Client: The only aromatic residue at this site is a tyrosine on one of the target's strands, with helices nearby. The target is an HMA domain-containing protein from Spiroplasma, possibly just one domain of it, and the binder is an antibody Fv.

Target: MNKEIRIYIDALDCASCAVTIDKTMQRLNIQDYNVLIPLKEVQISFDEQIVSEKNILGKLKKAGYKGEIIND

Starting binder: VH: QVQLQQPGAELVKPGASVKMSCKASGYTFTSYAMTWVKQRPGQGLEWIGDIYIREDVENYNEKFKSKATLTVDTSSSTAYMQLRSLTSEDSAVYYCARYPYYIFISSDDEDYWGQGTSVTVSS VL: DIVLTQSPVSLAVSLGQRATISCRASESFLYISRKYHYWYQQKPGQAPKLLIYRASTLASGIPARFSGSGSRTDFTLTIHPVEADDVATYYCQQTIYSPPTFGGGTKLEIK

Backbone model:
Amino acid sequence: MNKEIRIYIDALDCASCAVTIDKTMQRLNIQDYNVLIPLKEVQISFDEQIVSEKNILGKLKKAGYKGEIIND
Amino acid sequence: QVQLQQPGAELVKPGASVKMSCKASGYTFTSYAMTWVKQRPGQGLEWIGDIYIREDVENYNEKFKSKATLTVDTSSSTAYMQLRSLTSEDSAVYYCARYPYYIFISSDDEDYWGQGTSVTVSS
Amino acid sequence: DIVLTQSPVSLAVSLGQRATISCRASESFLYISRKYHYWYQQKPGQAPKLLIYRASTLASGIPARFSGSGSRTDFTLTIHPVEADDVATYYCQQTIYSPPTFGGGTKLEIK
């Protein structure tokens, strides 16, 4: 029952950005994700029963990495 | 099966340019990044750059920014690298490699490499 | 550019023994998350082949006698037991700091 989202984050432009995002994912107990600095994207697979899309976006925003869901 | 086909060898003169190909088959060409790597004889590996094909985003190692140009032709599933102003320092094997960047595309994502194009720059 | 120093530069190991290859970023303030660290094997005349990604996860088809460990600035590839097919050069790679860089390589031979 995993949901998959792509998040565009305009502030994602350096290695230290990726470190902060990695720590945010750890705090959310999310293991299945990909940080793509060249695209300014984070791609996430998560269990909707454990964590919500809103919670993910909110935690990223609090860490300084406000993002928008990409519709493919 | 995934294949990346490169020409085996290019012999070129100093100061000239060469454009080498990397023809992809066995997968959806636009769903992966294409990476280019240099290896001089008996030496290690250097990342030249990559191209995110669907997004049309190119990234270069600053060392190669004035040397290499990465392009693609999606109609023929072929990536290209052009090297210009060739010198003896450019004599090397050049690899293309498929770069997985979407976690949702395939459960069997792994790097695939071409066999390499050996460029020899001689007068 | 981030320099990855591999040690040793070459080693000879008896069949059935353990080979240990180190990959270290030279600047202690660097942080290479395990997610962005890779190991490759390259045999003469061939392209590199991915062995390990995310510092410790085996790539498809890679035998369990290969293992990876480490974090931040220090990473290790272990081959145990060493087999004749393992004669190759091994490279580490980081991809979080631009540009991505490879270690200088470690040649493994059978003693």

Consultant: Every structure and outcome here comes from computation, and no affinity is measured. H: and L: mark the binder's heavy and light chains, each numbered sequentially, and unprefixed residues are the target's. That tyrosine is Tyr33, and L:Lys35 rests against it. CDR-H3 lies on the strands, CDR-H2 covers Pro38 and Leu39, and the light chain meets the helix carrying Ala15, Val19 and Asp22. Each step is compared with the parent sequence, the best design so far.

Client: Take H:Ile103Leu, H:Phe104Trp, L:Ile96Thr and L:Tyr97Met together. Gain, loss or neutral for binding?

Consultant: A large predicted loss. In the parent, CDR-H3's H:Ile103 lies against Asn34, and H:Phe104 against Glu4, Ile5, Gln43 and Ile44. In CDR-L3, L:Ile96 covers Ala15 and Ala18, and L:Tyr97 meets Ala15. The variant cannot be placed reliably on the target, so its contacts are unknown and no single swap can be blamed.

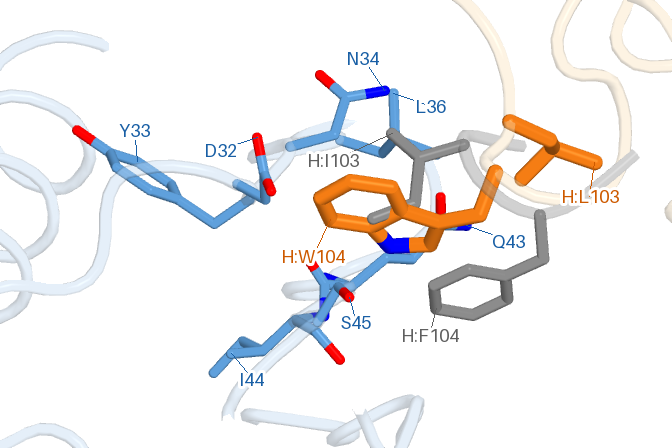
H:Phe104Trp and H:Ile103Leu near Tyr33, Asn34, Gln43 and Ile44, with old side chains gray, new ones orange and target residues blue. In every panel, a dashed line is a polar contact in that particular model; the discussion ignores those that don't recur across predictions.

Client: Is L:Tyr36Asp a stronger binder than the parent sequence, or a weaker one?

Consultant: Neither; it is predicted to bind about equally. This CDR-L1 tyrosine hydrogen-bonds to Asp22, whereas aspartate sets one negative charge near another. L:Lys35 also loses its hydrogen bond to the Tyr33 backbone. New packing may compensate: L:Lys35 with Val35, L:Tyr31 with Lys23, and H:Phe104 with Arg6.

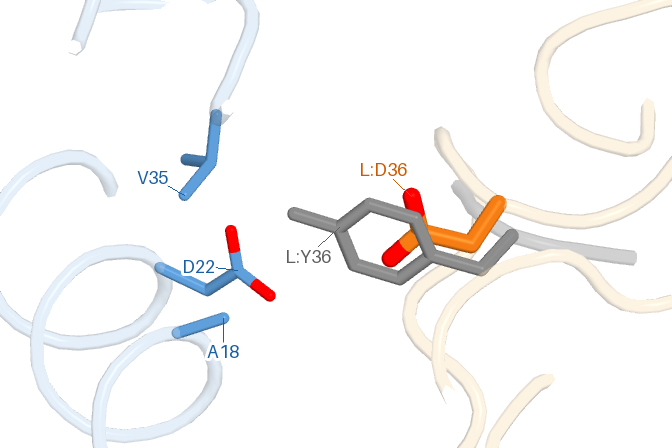
L:Tyr36Asp with Ala18, Asp22 and Val35.

Client: Any binding penalty from H:Tyr102Arg?

Consultant: None predicted, and no bonus either. The CDR-H3 tyrosine only grazes Asn34 and Gln43. Arginine lies against Arg6, where added packing and charge repulsion may cancel. The parent stays.

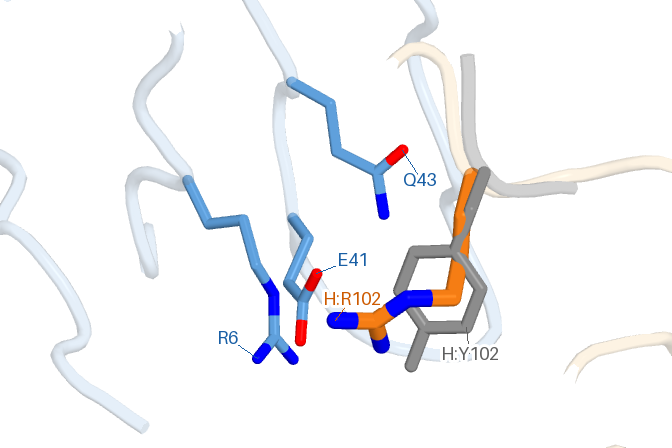
H:Tyr102Arg with Arg6, Glu41 and Gln43.

Client: Following H:Asn59Phe and L:Ile96Lys, how does the binder compare?

Consultant: It is predicted to bind far worse. In the parent, H:Asn59 of CDR-H2 rests on Pro38, and L:Ile96 on the helix alanines. No trustworthy arrangement emerges for the variant. A ring could crowd Pro38, or a charge could sit poorly on nonpolar alanines, but the two cannot be separated.

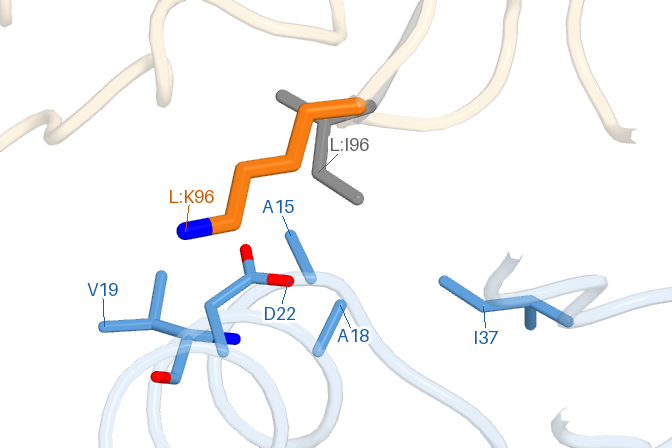
L:Ile96Lys laid onto the parent's pose, with Ala15, Ala18, Val19 and Ile37.

Client: How would you label H:Tyr102Ser with L:Arg34Ser?

Consultant: A predicted gain, and this becomes the parent sequence. H:Ser102 just brushes Gln43, and CDR-L1 position 34 has no lasting contact before or after. H:Phe104 now also reaches Arg6. The smaller serine may leave it room, though either swap could be responsible.

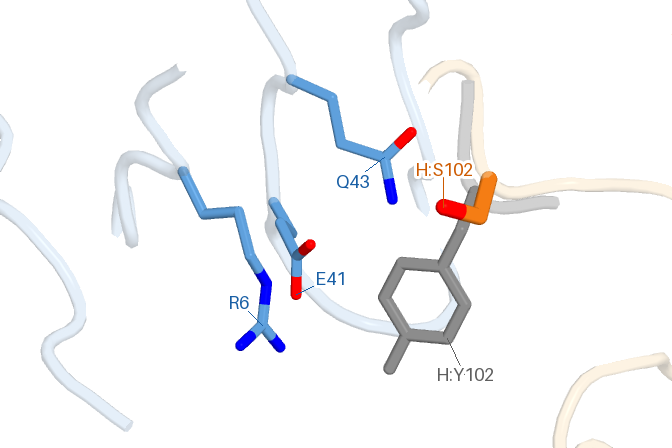
H:Tyr102Ser with Arg6, Glu41 and Gln43.

Client: Stronger or weaker with H:Asp56Asn, H:Tyr99Gln, H:Glu110Met and L:Phe29Asp?

Consultant: Stronger, by prediction, so all four carry forward. They sit in CDR-H2, CDR-H3 and CDR-L1, and none consistently touches the target in either form. The contacts don't explain this result; loop shape or overall charge might contribute.

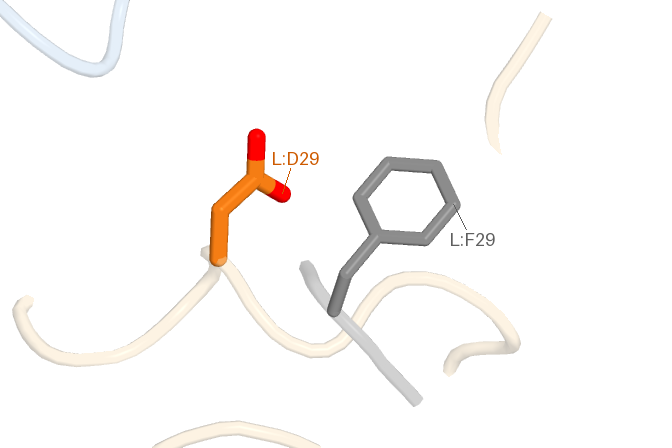
L:Phe29Asp, with the old binder laid onto the new pose and no target residue close enough to draw.

Client: Do H:Glu58Ile, H:Pro100Lys and L:Ile96Leu cost any binding?

Consultant: No, they bring a predicted bonus and join the parent sequence. The heavy-chain positions, in CDR-H2 and CDR-H3, stay clear of the target. L:Ile96, by now touching Ala15, Ala18 and Ile37, gives way to a leucine that touches only Ala15. Elsewhere, L:Lys35 settles against Asp22, a suitable neighbor for a positive charge. That may help, but no one swap earns the credit.

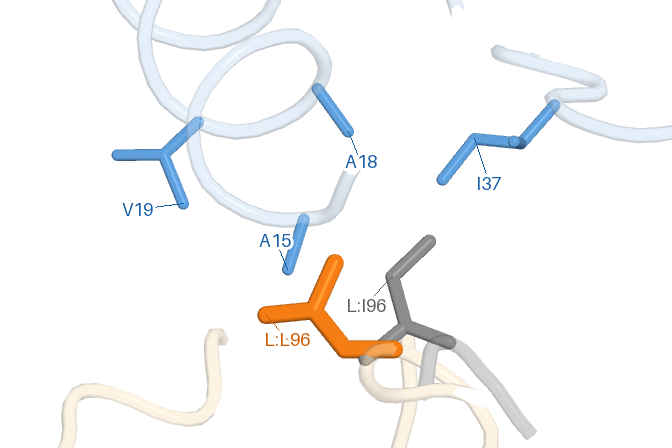
L:Ile96Leu with Ala15, Ala18, Val19 and Ile37.

Client: How does binding compare after L:Tyr97Asp?

Consultant: It is predicted to be worse. The tyrosine lies on Ala15, while aspartate finds no stable partner and the binder docks differently. A short, charged side chain is probably a poor cover for this nonpolar spot.

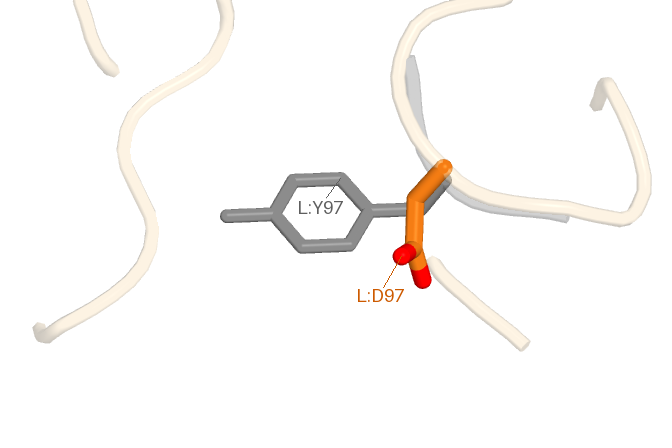
L:Tyr97Asp, with the old binder laid onto the new pose and no target residue within drawing range.

Client: Gain, loss or neutral for H:Ile103Trp?

Consultant: A large predicted loss. In the current parent, the isoleucine nestles among Asp32, Tyr33, Gln43 and Ile44, with a backbone hydrogen bond to Gln43. Tryptophan keeps those neighbors and adds Ser45, but loses that bond. H:Phe104 leaves Ile44, and L:Lys35 leaves Asp22. New hydrogen bonds, from H:Ser102 to Gln43 and L:Lys35 to the Gln31 backbone, apparently cannot compensate. The bulky ring seems to disturb a close fit.

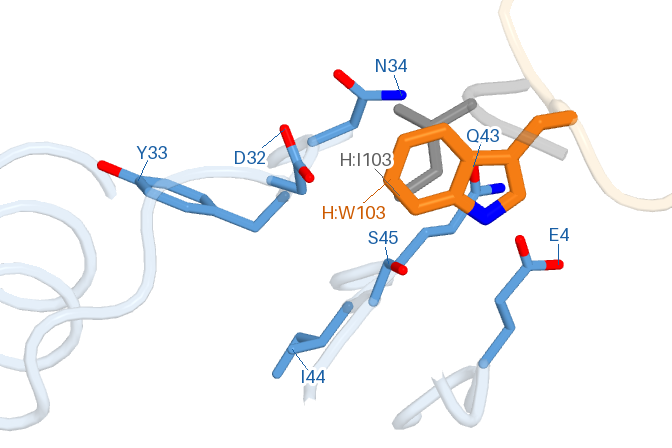
H:Ile103Trp with Asp32, Tyr33, Gln43, Ile44 and Ser45.

Client: Which describes H:Phe104Ser, a stronger binder or a weaker one?

Consultant: A weaker one, as modelled. Phenylalanine spreads across Glu4, Arg6, Gln43 and Ile44, and even polar residues offer carbon surfaces for a ring to lie on. Serine, presumably too small and polar for that, holds no contact, and the binder adopts another pose.

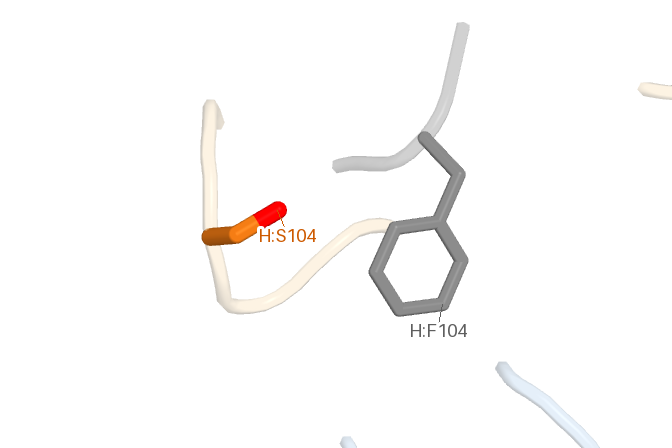
H:Phe104Ser, with the old binder laid onto the new pose and no target residue near enough to show.

Client: Is there a penalty for H:Glu55Gln, H:Tyr101Phe, L:Tyr31Met and L:Leu96Val?

Consultant: Yes, a predicted penalty, although each position keeps its packing. H:Gln55 stays on Leu39 and removes the like-charge pairing with Glu41. H:Phe101 retains Leu36, Leu39 and the backbone hydrogen bond to Asn34. L:Met31 stays on Val19, and L:Val96 on Ala15. L:Lys35 does lose Asp22, but the contacts identify no culprit among the swaps.

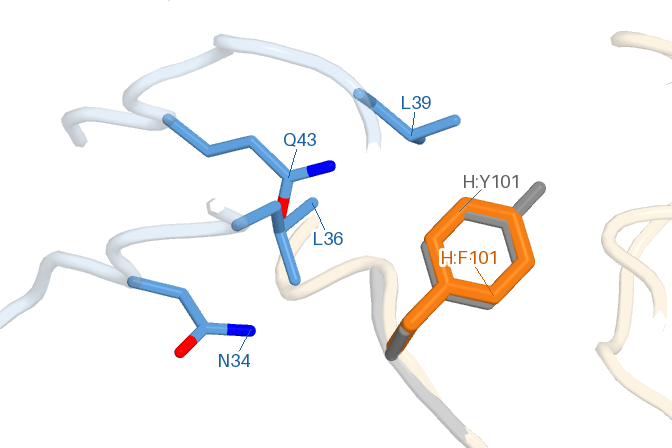
H:Tyr101Phe with Asn34, Leu36, Leu39 and Gln43.

Client: Where do L:Lys35Ser and L:Tyr97Asp together leave the binder?

Consultant: Far below the parent in predicted binding. The lysine spans Asp22 and Tyr33, and the tyrosine covers Ala15. In the variant's altered pose, serine merely grazes Gln26 and aspartate Arg27. L:Tyr97Asp alone does less damage against this same parent, which suggests that the long, positive lysine matters too.

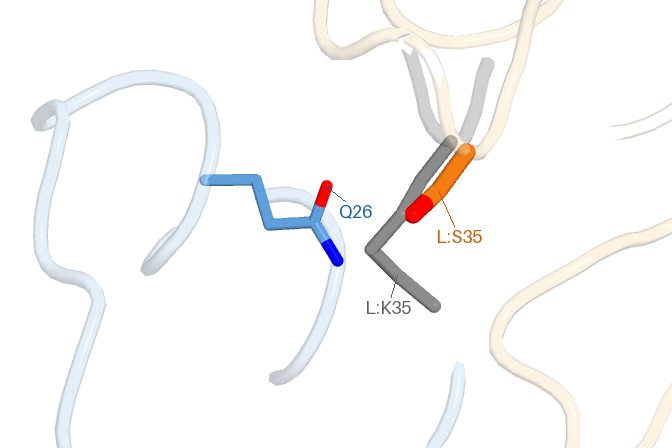
L:Lys35Ser near Gln26, with the old binder laid onto the new pose.

Client: What label does H:Asn59Pro get?

Consultant: A predicted gain, and it carries forward. By now the asparagine makes only glancing contact with Pro38, whereas proline sits against it. A compact nonpolar ring plausibly suits the target's own proline, and it may also stiffen this part of CDR-H2.

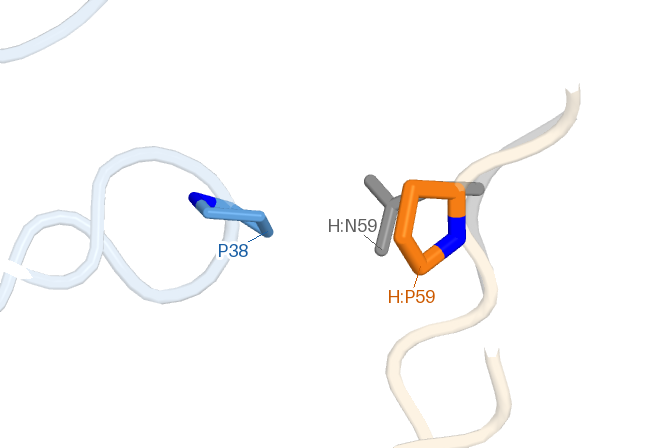
H:Asn59Pro with Pro38.

Client: Is the variant with H:Ser102Tyr and H:Ile103Leu stronger or weaker?

Consultant: Weaker, in the prediction. Serine hardly reaches Gln43, while the restored tyrosine leans on Arg6. Leucine keeps isoleucine's neighbors and its backbone bond to Gln43. The contacts show no obvious defect, and either the added bulk or the changed branching could be the cause.

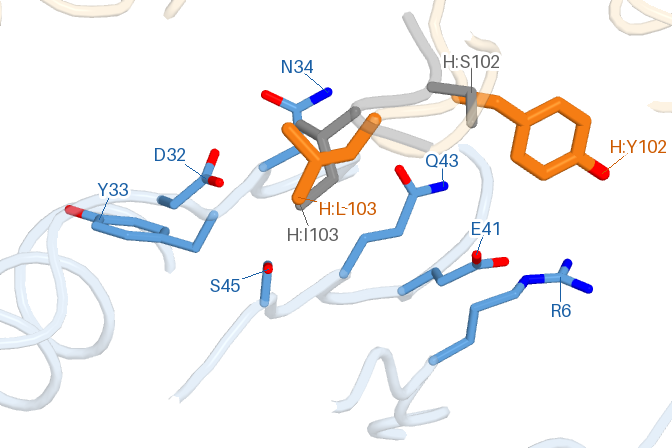
H:Ile103Leu and H:Ser102Tyr with Arg6, Asp32, Tyr33 and Gln43.

Client: Any penalty from H:Pro59Trp with H:Phe104Gln?

Consultant: Yes, a large one is predicted. Proline's contact with Pro38 goes, as do phenylalanine's with Glu4, Ile5, Arg6, Gln43 and Ile44. Neither replacement finds a lasting partner, the binder shifts, and H:Val57 also slips off Pro38. This is consistent with the earlier serine at H:104, though both swaps may contribute.

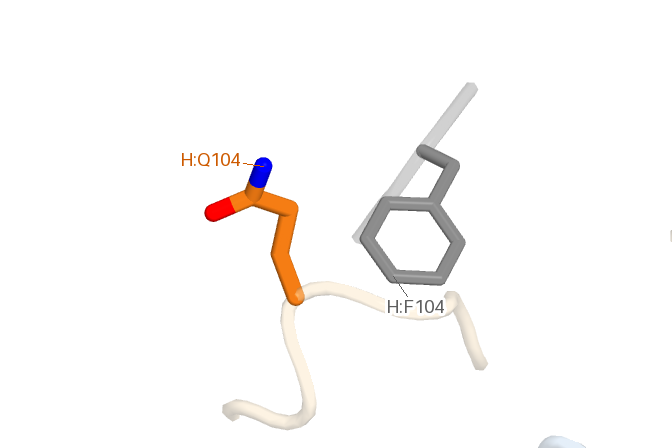
H:Phe104Gln, with the old binder laid onto the new pose and no target residue close enough to appear.

Client: Following L:Tyr36Trp, how does binding compare?

Consultant: It is predicted to be far worse. Tyrosine lies against Asp22 and hydrogen-bonds to it, while tryptophan rests on Lys23 instead. Aspartate also gave up that bond, with little effect in an earlier parent, so the larger ring's fit may matter more than the missing bond.

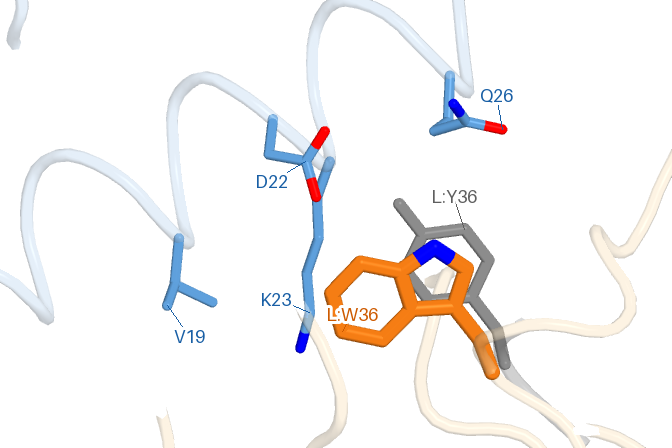
L:Tyr36Trp with Val19, Asp22, Lys23 and Gln26, the old binder laid onto the new pose.

Client: Gain, loss or neutral for H:Ile103Asn?

Consultant: A large predicted loss. Asparagine hydrogen-bonds to Asp32, and H:Ser102 to Gln43, but isoleucine's packing across the strands and its backbone bond to Gln43 vanish. As with tryptophan, new polar contacts seem unable to replace that fit.

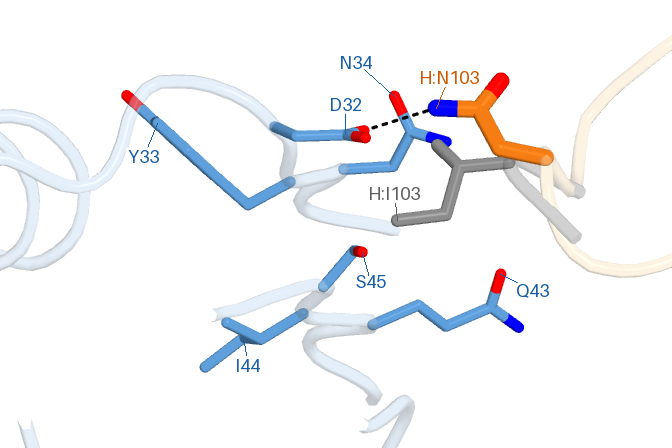
H:Ile103Asn with Asp32, Tyr33, Gln43 and Ile44.

Client: Which design is best overall?

Consultant: The parent sequence as it stands after H:Asn59Pro. It is predicted to bind far better than the start, with a confidently modelled interface. It also carries H:Asp56Asn, H:Glu58Ile, H:Tyr99Gln, H:Pro100Lys, H:Tyr102Ser, H:Glu110Met, L:Phe29Asp, L:Arg34Ser and L:Ile96Leu.

Final binder: VH: QVQLQQPGAELVKPGASVKMSCKASGYTFTSYAMTWVKQRPGQGLEWIGDIYIRENVIPYNEKFKSKATLTVDTSSSTAYMQLRSLTSEDSAVYYCARQKYSIFISSDDMDYWGQGTSVTVSS VL: DIVLTQSPVSLAVSLGQRATISCRASESDLYISSKYHYWYQQKPGQAPKLLIYRASTLASGIPARFSGSGSRTDFTLTIHPVEADDVATYYCQQTLYSPPTFGGGTKLEIK

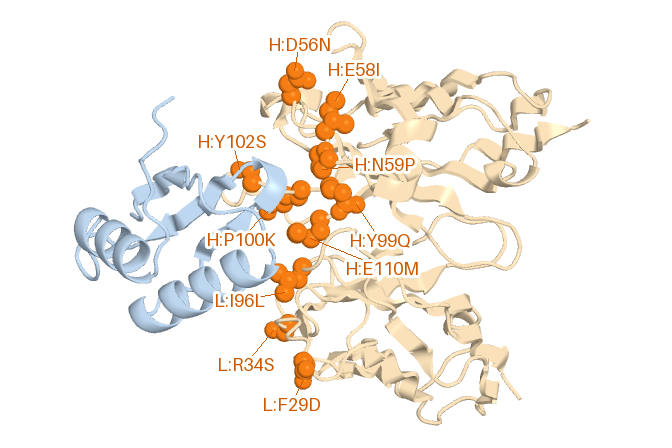
The whole final complex, with the target pale blue, the binder pale orange and side chains that differ from the start as orange spheres.

Client: So what does this target want from a binder?

Consultant: On the strands, the predictions favor isoleucine at H:103, with its backbone bond to Gln43, and a phenylalanine ring at H:104. Around Pro38 and Leu39, they favor compact proline at H:59, alongside H:Tyr52, H:Val57 and H:Tyr101, whose individual contributions are untested. On the helix, they favor L:Tyr97 and L:Leu96 over Ala15, L:Tyr31 on Val19, and L:Lys35 and L:Tyr36 at Asp22. Serine at H:102 and several residues away from the interface belong to improved designs, but only as parts of groups.

The predictions argue against tryptophan at H:103 or L:36, against polar replacements at H:103 or H:104, and against aspartate at L:97. Large aromatics at H:59 and serine at L:35 are also suspect, though tried only in combination. Overall, they favor closely fitting nonpolar side chains over extra bulk or new hydrogen bonds gained at the expense of that fit.